The binder covers a surface built from strands, a helix and neighboring loops on a (2Fe-2S) ferredoxin domain-containing protein from a Bacillota bacterium. It is a nanobody, with binding loops called CDRs, and numbering runs sequentially along each chain.

Target sequence: MSMKSIGELERIRREAAADIGLRVARSRATFVVHMGTDGLAAGARDVMVAILDELKRQGLTDCLVTQTDVTGLHARPPVVDLLIPGQASLTYTGVTPEDARRIVVRHLVGARAAAGQ

Starting nanobody: QVKLEESGGGSVQTGGSLRLTCAASGRTISTYAVGWFRQAPGKEREFVSGISIDGSTTGYADSVKGRFTISRDNAKNTVDLQMNSLKPEDTAIYYCAAERESDIPIFDSDADYWGQGTQVTVSS

Predicted starting complex, target first:
């Protein structure tokens, strides 16, 4: 059994980070749900479920939904970051599950999605 | 049709604060989502912050989150942008915009109604 060197482990980490970056860049949109203690207490899990369900309902298979534990933002939870390639990043605060569904639809479905190409 | 007028702009040093107000007339603002946009010289207009019709959900550009806070007061028919920890790169003309019956905060420049703008200048 061979042990991985420190250099090998750092290379593996760098390759994993690059893969995530490629998936984000290839995705039509990436939703980052803040799952720190304040977010979870405010219902962030329900928000994430709503995003995933609305993406499924709309047939959008090219989007990424992920989470972060970082809570350095002094904002009313739940907090969701929206990353769309070629656009400035957005942060929504105070997001309800119903708002999360509307955010999916408004950004990715219909006339605004077509206008935004 | 609603008419929008921005106020509260001015000059401030880096680290300072300003509060912008978007006052509506002609119609109540209560059925509109409202957003703030800005345009620096030689740049395209960019989204800054938005607030939903009922005020429960807000949105922020990454460059201002944690520093700016949007709020609305339907009784006064206003939407405010509190700008703290201001930086020279926040220097721009700030516009408020309104979109009728939008369920989420405004995030792009498709809005139906626009104010004339107010200048914000942040010196180093």
């Amino acid at each position: 059994m061979s042990m991985k060197s420190i250099g090998e482990l750092e290379r593996i980490r760098r390759e994993a980070a690059a893969d995530i970056g490629l998936r984000v860049a290839r995705s039509r949109a990436t939703f980052v749900v803040h799952m720190g203690t304040d977010g979870l207490a405010a219902g962030a899990r329900d928000v994430m479920v709503a995003i995933l369900d609305e993406l499924k309902r709309q047939g959008l298979t090219d989007c990424l939904v992920t989470q972060t534990d970082v809570t350095g933002l002094h904002a009313r939870p739940p907090v969701v970051d929206l990353l769309i390639p070629g656009q400035a990043s957005l942060t929504y605060t105070g997001v309800t599950p119903e708002d999360a569904r509307r955010i999916v639809v408004r950004h990715l479905v219909g006339a605004r999605a077509a206008a935004g190409q | 049709q609603v008419k929008l007028e921005e106020s509260g702009g001015g000059s401030v040093q880096t680290g300072g604060s300003l509060r912008l107000t978007c006052a509506a007339s002609g119609r109540t603002i209560s059925t509109y989502a409202v957003g703030w946009f800005r345009q620096a010289p030689g740049k395209e207009r960019e989204f800054v912050s938005g607030i939903s019709i009922d005020g429960s959900t807000t949105g922020y550009a990454d460059s201002v989150k944690g520093r700016f806070t949007i709020s609305r007061d339907n009784a006064k028919n206003t939407v405010d942008l509190q700008m703290n920890s201001l930086k020279p790169e926040d220097t721009a003309i700030y516009y408020c915009a309104a979109e009728r019956e939008s369920d989420i905060p405004i995030f792009d420049s498709d809005a139906d109604y626009w104010g004339q703008g107010t200048q914000v200048t942040v010196s180093s």

At the start, the binder's CDR2 and framework pair backbone to backbone with the target's S89 to T93, while CDR3 lies against target R102, I103, R106, H107 and R112. All structures are predicted, and each mutation's effect is inferred from calculations on them, with nothing measured. Every variant is made from the baseline, the best design so far.

What happens when the binder's CDR3 changes from E to W at position 99?

Result: Predicted binding is much weaker. E99 forms a salt bridge with target R106, whereas the variant has no reliable placement on the target. Tryptophan's bulky ring may be hard to accommodate here.

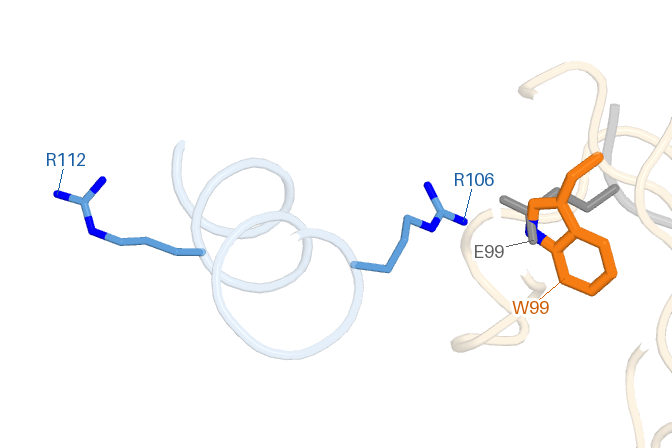
E to W at position 99 near target R106 and R112, with the old side chain gray, the new one orange and target residues blue. Here and below, any dashes link polar atoms that lie close in one sampled model; the discussion ignores those that don't recur across predictions.

How does T to L at position 58 fare together with I to K at position 104?

Result: The calculation strongly disfavors the pair. In CDR2, T58 hydrogen-bonds to target T93, and in CDR3, I104 rests against target R102, I103 and R106. The variant's binding mode is uncertain. Lysine between arginines could be repelled, but either mutation may be responsible.

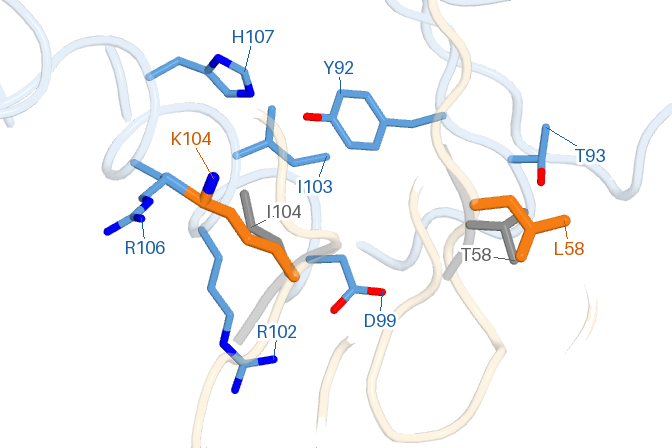
T to L at position 58 and I to K at position 104, with target T93, R102, I103 and R106.

What does D to L at position 108, in CDR3, do?

Result: The variant ranks far worse. D108 pairs its charge with target R112, which leucine cannot do. With no dependable model of the complex, it is unclear whether the lost charge or the added hydrophobic group matters.

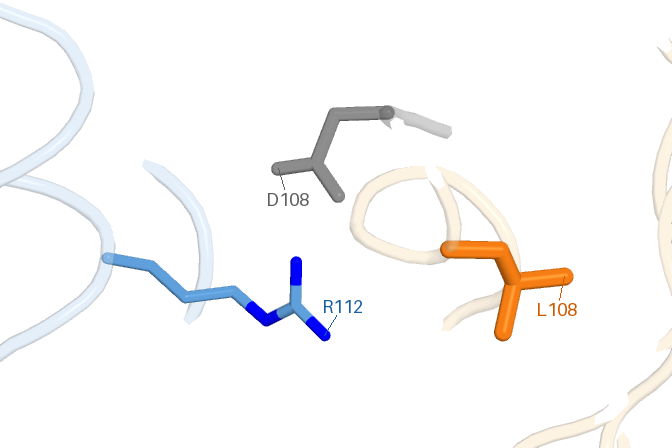
D to L at position 108 near target R112, with the variant laid onto the earlier design's pose.

What follows from I to L at position 104 and P to Q at position 105?

Result: This is expected to be a much weaker binder, and its position on the target is unresolved. In the baseline, I104 meets the target helix and P105 lies against target Y92. Leucine branches differently and glutamine lacks proline's rigid ring, so either could disturb the fit of CDR3.

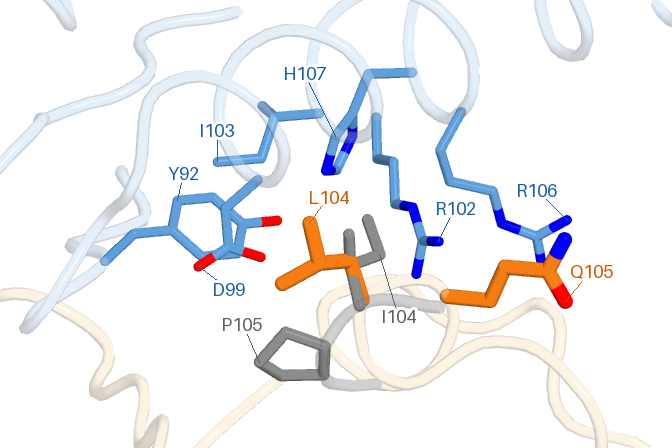
I to L at position 104 and P to Q at position 105, with target Y92, R102, I103 and R106.

How about T to N at position 57 with D to V at position 110?

Result: Predicted binding weakens sharply. T57 in CDR2 hydrogen-bonds to target D99 and the backbone of target G94, while D110 in CDR3 forms a salt bridge with target R112. No trustworthy complex emerges, and the two mutations' effects cannot be separated.

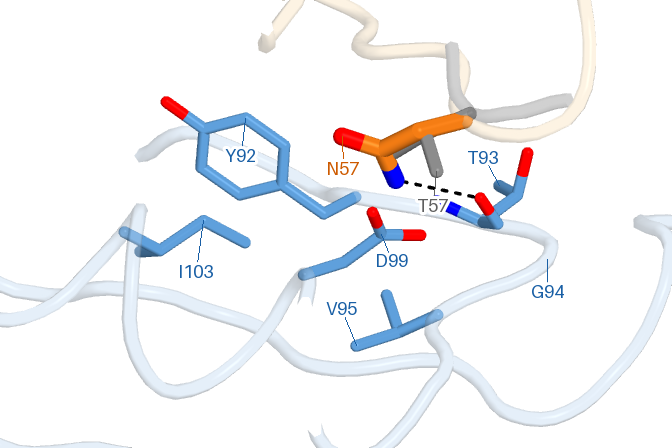
T to N at position 57, with target G94, V95 and D99.

What is the effect of S to W at position 56, in CDR2?

Result: The ranking is essentially unchanged, so the baseline stays. Tryptophan keeps serine's backbone hydrogen bond to target R76, lies against target R76 and G94, and adds a hydrogen bond to the G94 backbone. These extra contacts bring no evident gain.

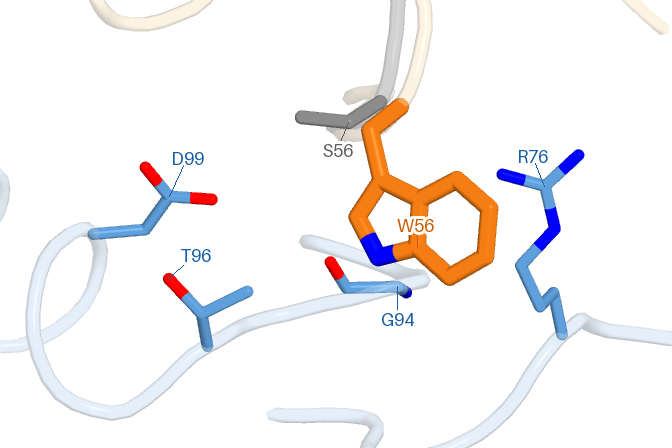
S to W at position 56, with target R76 and G94.

How does the calculation treat I to Y at position 104?

Result: The mutation is heavily disfavored. Isoleucine fits against target I103 and the flanking R102 and R106, but with tyrosine the binder cannot be placed with confidence. This single mutation suggests that the site suits a compact aliphatic side chain better than a large ring.

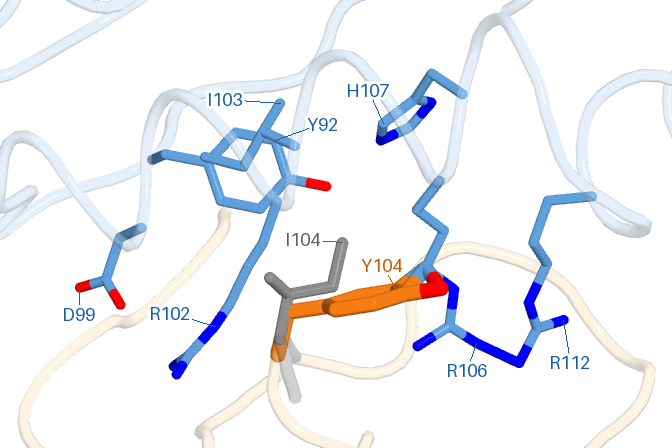
I to Y at position 104, with target R102, I103 and R106.

What comes of S to Q at position 56 plus P to L at position 105?

Result: The variant ranks worse, and its docking is uncertain. S56 reaches target R76 through the backbone, while P105 contacts target Y92. Since position 56 accepts tryptophan, losing proline is the likelier cause, though it is not tested alone.

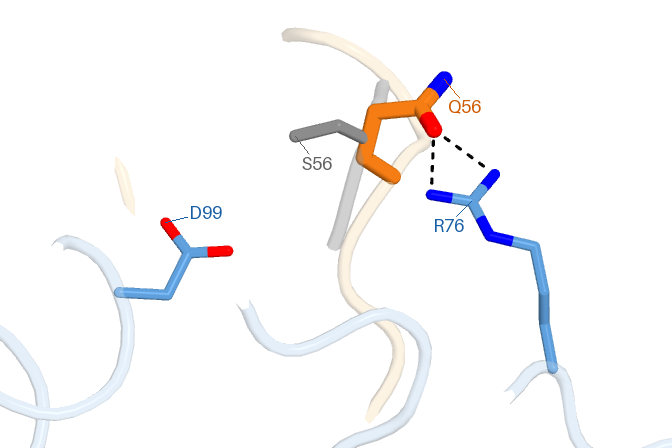
S to Q at position 56, with target R76 and D99.

What if S to D at position 56 accompanies E to G at position 99?

Result: Predicted binding holds about level, and the baseline is kept. D56 retains the backbone hydrogen bond to target R76. G99 makes no lasting contact, so the salt bridge to target R106 disappears, as does binder S102's hydrogen bond to it. That bridge seems dispensable, pointing to bulk as tryptophan's problem at position 99.

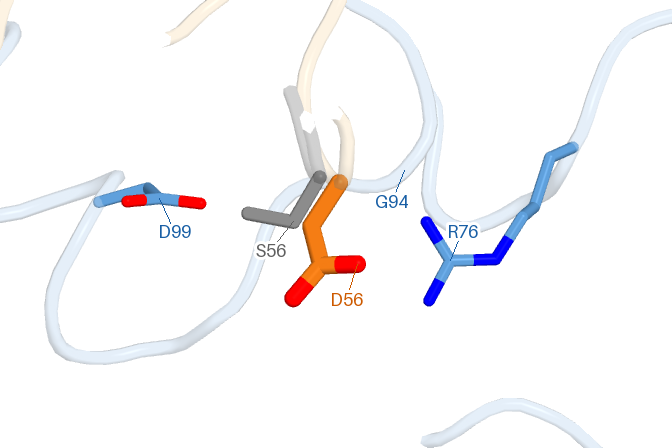
S to D at position 56, with target R76, G94 and D99.

How does S to G at position 56 compare?

Result: The calculation favors it, and it becomes the baseline. Serine's backbone hydrogen bond to target R76 gives way to faint contact with target R76, T93 and G94. The contacts do not explain the gain; glycine's flexible backbone may let CDR2 settle more comfortably.

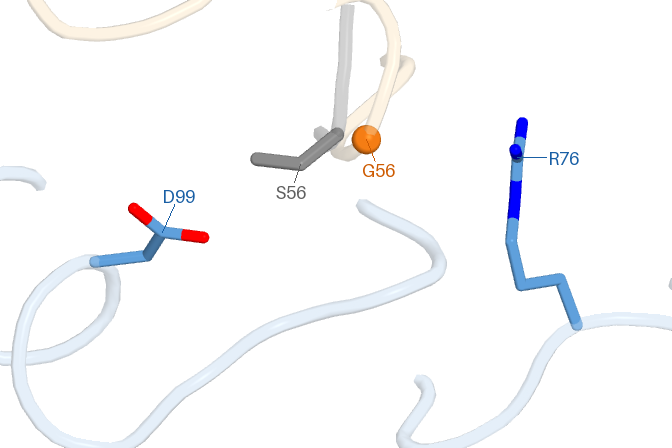
S to G at position 56, with target R76 and D99.

With G56 in place, what does D to Q at position 108 do?

Result: The variant ranks about the same and is not carried forward. The salt bridge to target R112 is lost, and glutamine finds no stable partner. Although the baseline has changed, this suggests that leucine's earlier cost comes from its hydrophobicity or shape more than from the missing charge.

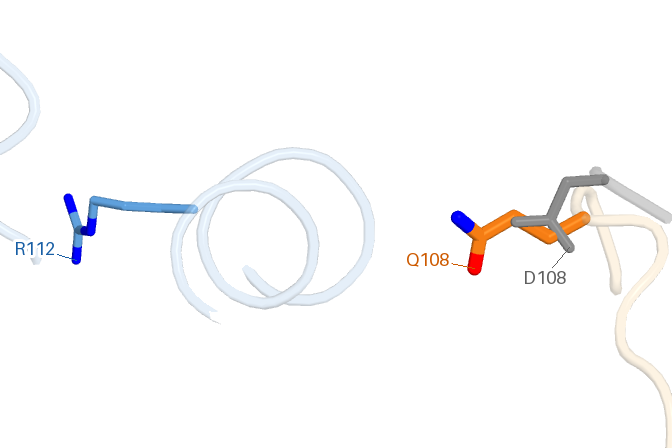
D to Q at position 108, with target R112.

What happens with T to A at position 58?

Result: Predicted binding is stronger, and A58 joins G56 in the baseline. Alanine keeps the backbone pairing with target T93 but gives up threonine's additional hydrogen bond. The salt bridges from binder D108 and D110 to target R112 also vanish. Lost contacts cannot account for the gain, but a small side chain may ease strand pairing.

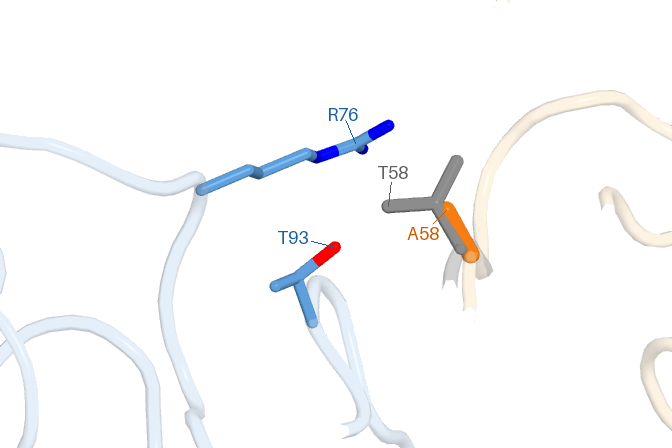
T to A at position 58, with target R76 and T93.

How do T to L at position 57 and E to K at position 99 perform together?

Result: The pair ranks better, and both mutations enter the baseline. L57 trades threonine's hydrogen bonds to target G94 and D99 for packing against target Y92, V95 and D99. Binder K99 puts a positive charge near target R106, ordinarily a drawback, while binder D103 gains a salt bridge to that arginine. Hydrophobic packing and the new charge pairing are both plausible contributors, and neither mutation is isolated.

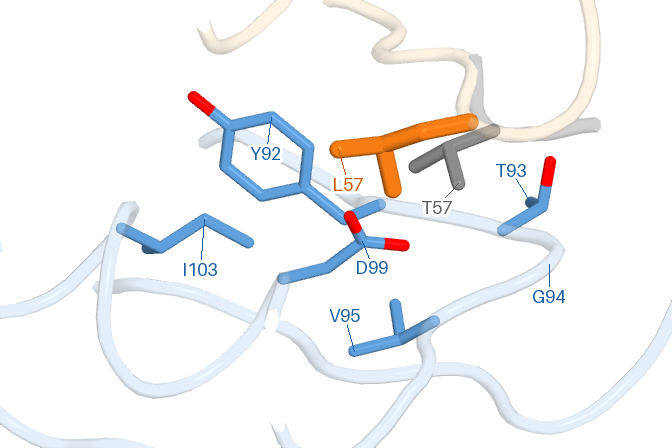
T to L at position 57, with target Y92, G94, V95 and D99.

What does L to H at position 57 do to this baseline?

Result: The variant is expected to be a far weaker binder. Histidine touches target G94 and D99 and hydrogen-bonds to the latter, but loses leucine's contact with target Y92 and V95. In CDR3, I104 also parts from target I103, and F107 from target H107. A polar ring appears to be a poor substitute for leucine on this hydrophobic patch.

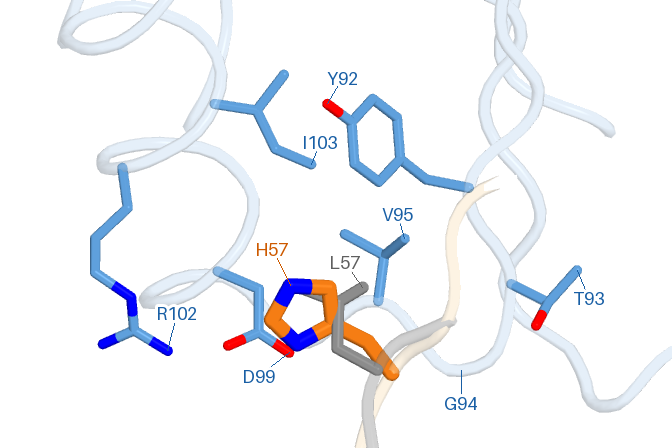
L to H at position 57, with target Y92, G94, V95 and D99.

What is the outcome of G to L at position 56 with D to F at position 103?

Result: The calculation disfavors the combination. In this baseline, G56 has a backbone hydrogen bond to target R76, which leucine replaces with packing. F103 in CDR3 still touches target R102 but loses aspartate's packing and salt bridge with R106. New contacts, from binder F107 to target L90 and binder D108 to target R106, apparently do not compensate. Either mutation could carry the cost.

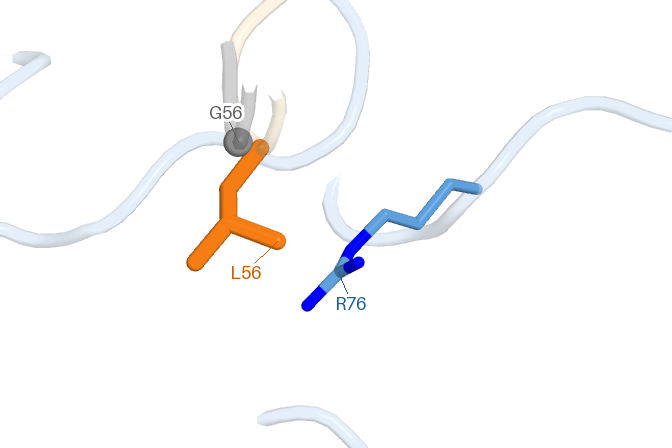
G to L at position 56, with target R76.

The best design overall carries S to G at position 56, T to L at position 57, T to A at position 58 and E to K at position 99. It ranks far better than the start, and its interface is predicted with confidence.

Final nanobody: QVKLEESGGGSVQTGGSLRLTCAASGRTISTYAVGWFRQAPGKEREFVSGISIDGGLAGYADSVKGRFTISRDNAKNTVDLQMNSLKPEDTAIYYCAAKRESDIPIFDSDADYWGQGTQVTVSS

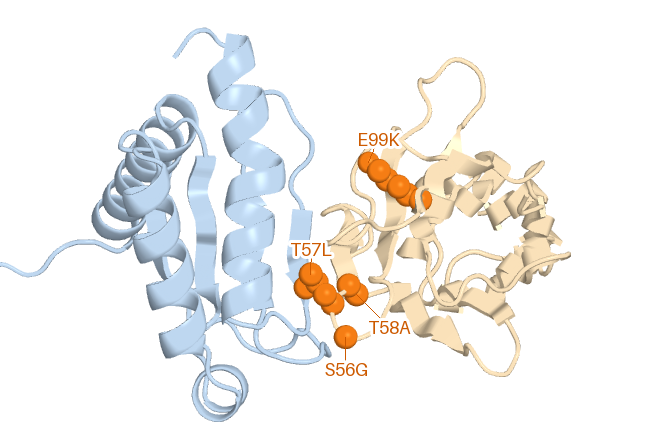
The whole final complex, with the target pale blue, the binder pale orange and side chains that differ from the start as orange spheres.

Against this target, the predictions favor backbone pairing of binder A58, Y60 and D62 with target T93, T91 and S89. The framework supports it, with K65 reaching target D81 and T91, and F47 on target L90, although framework positions are not varied. In CDR2, they favor glycine at position 56, leucine at 57 against target Y92 and V95, and a small side chain at 58.

In CDR3, the favored design keeps acidic D103 beside target R106, aliphatic I104 against the helix, P105 on target Y92, and aromatic F107 on target R106 and H107. Salt bridges to target R112 appear optional, as does an acid at binder position 99. The predictions argue against histidine at binder position 57, tryptophan at 99, tyrosine at 104 and leucine at 108 and, less certainly, against replacing P105.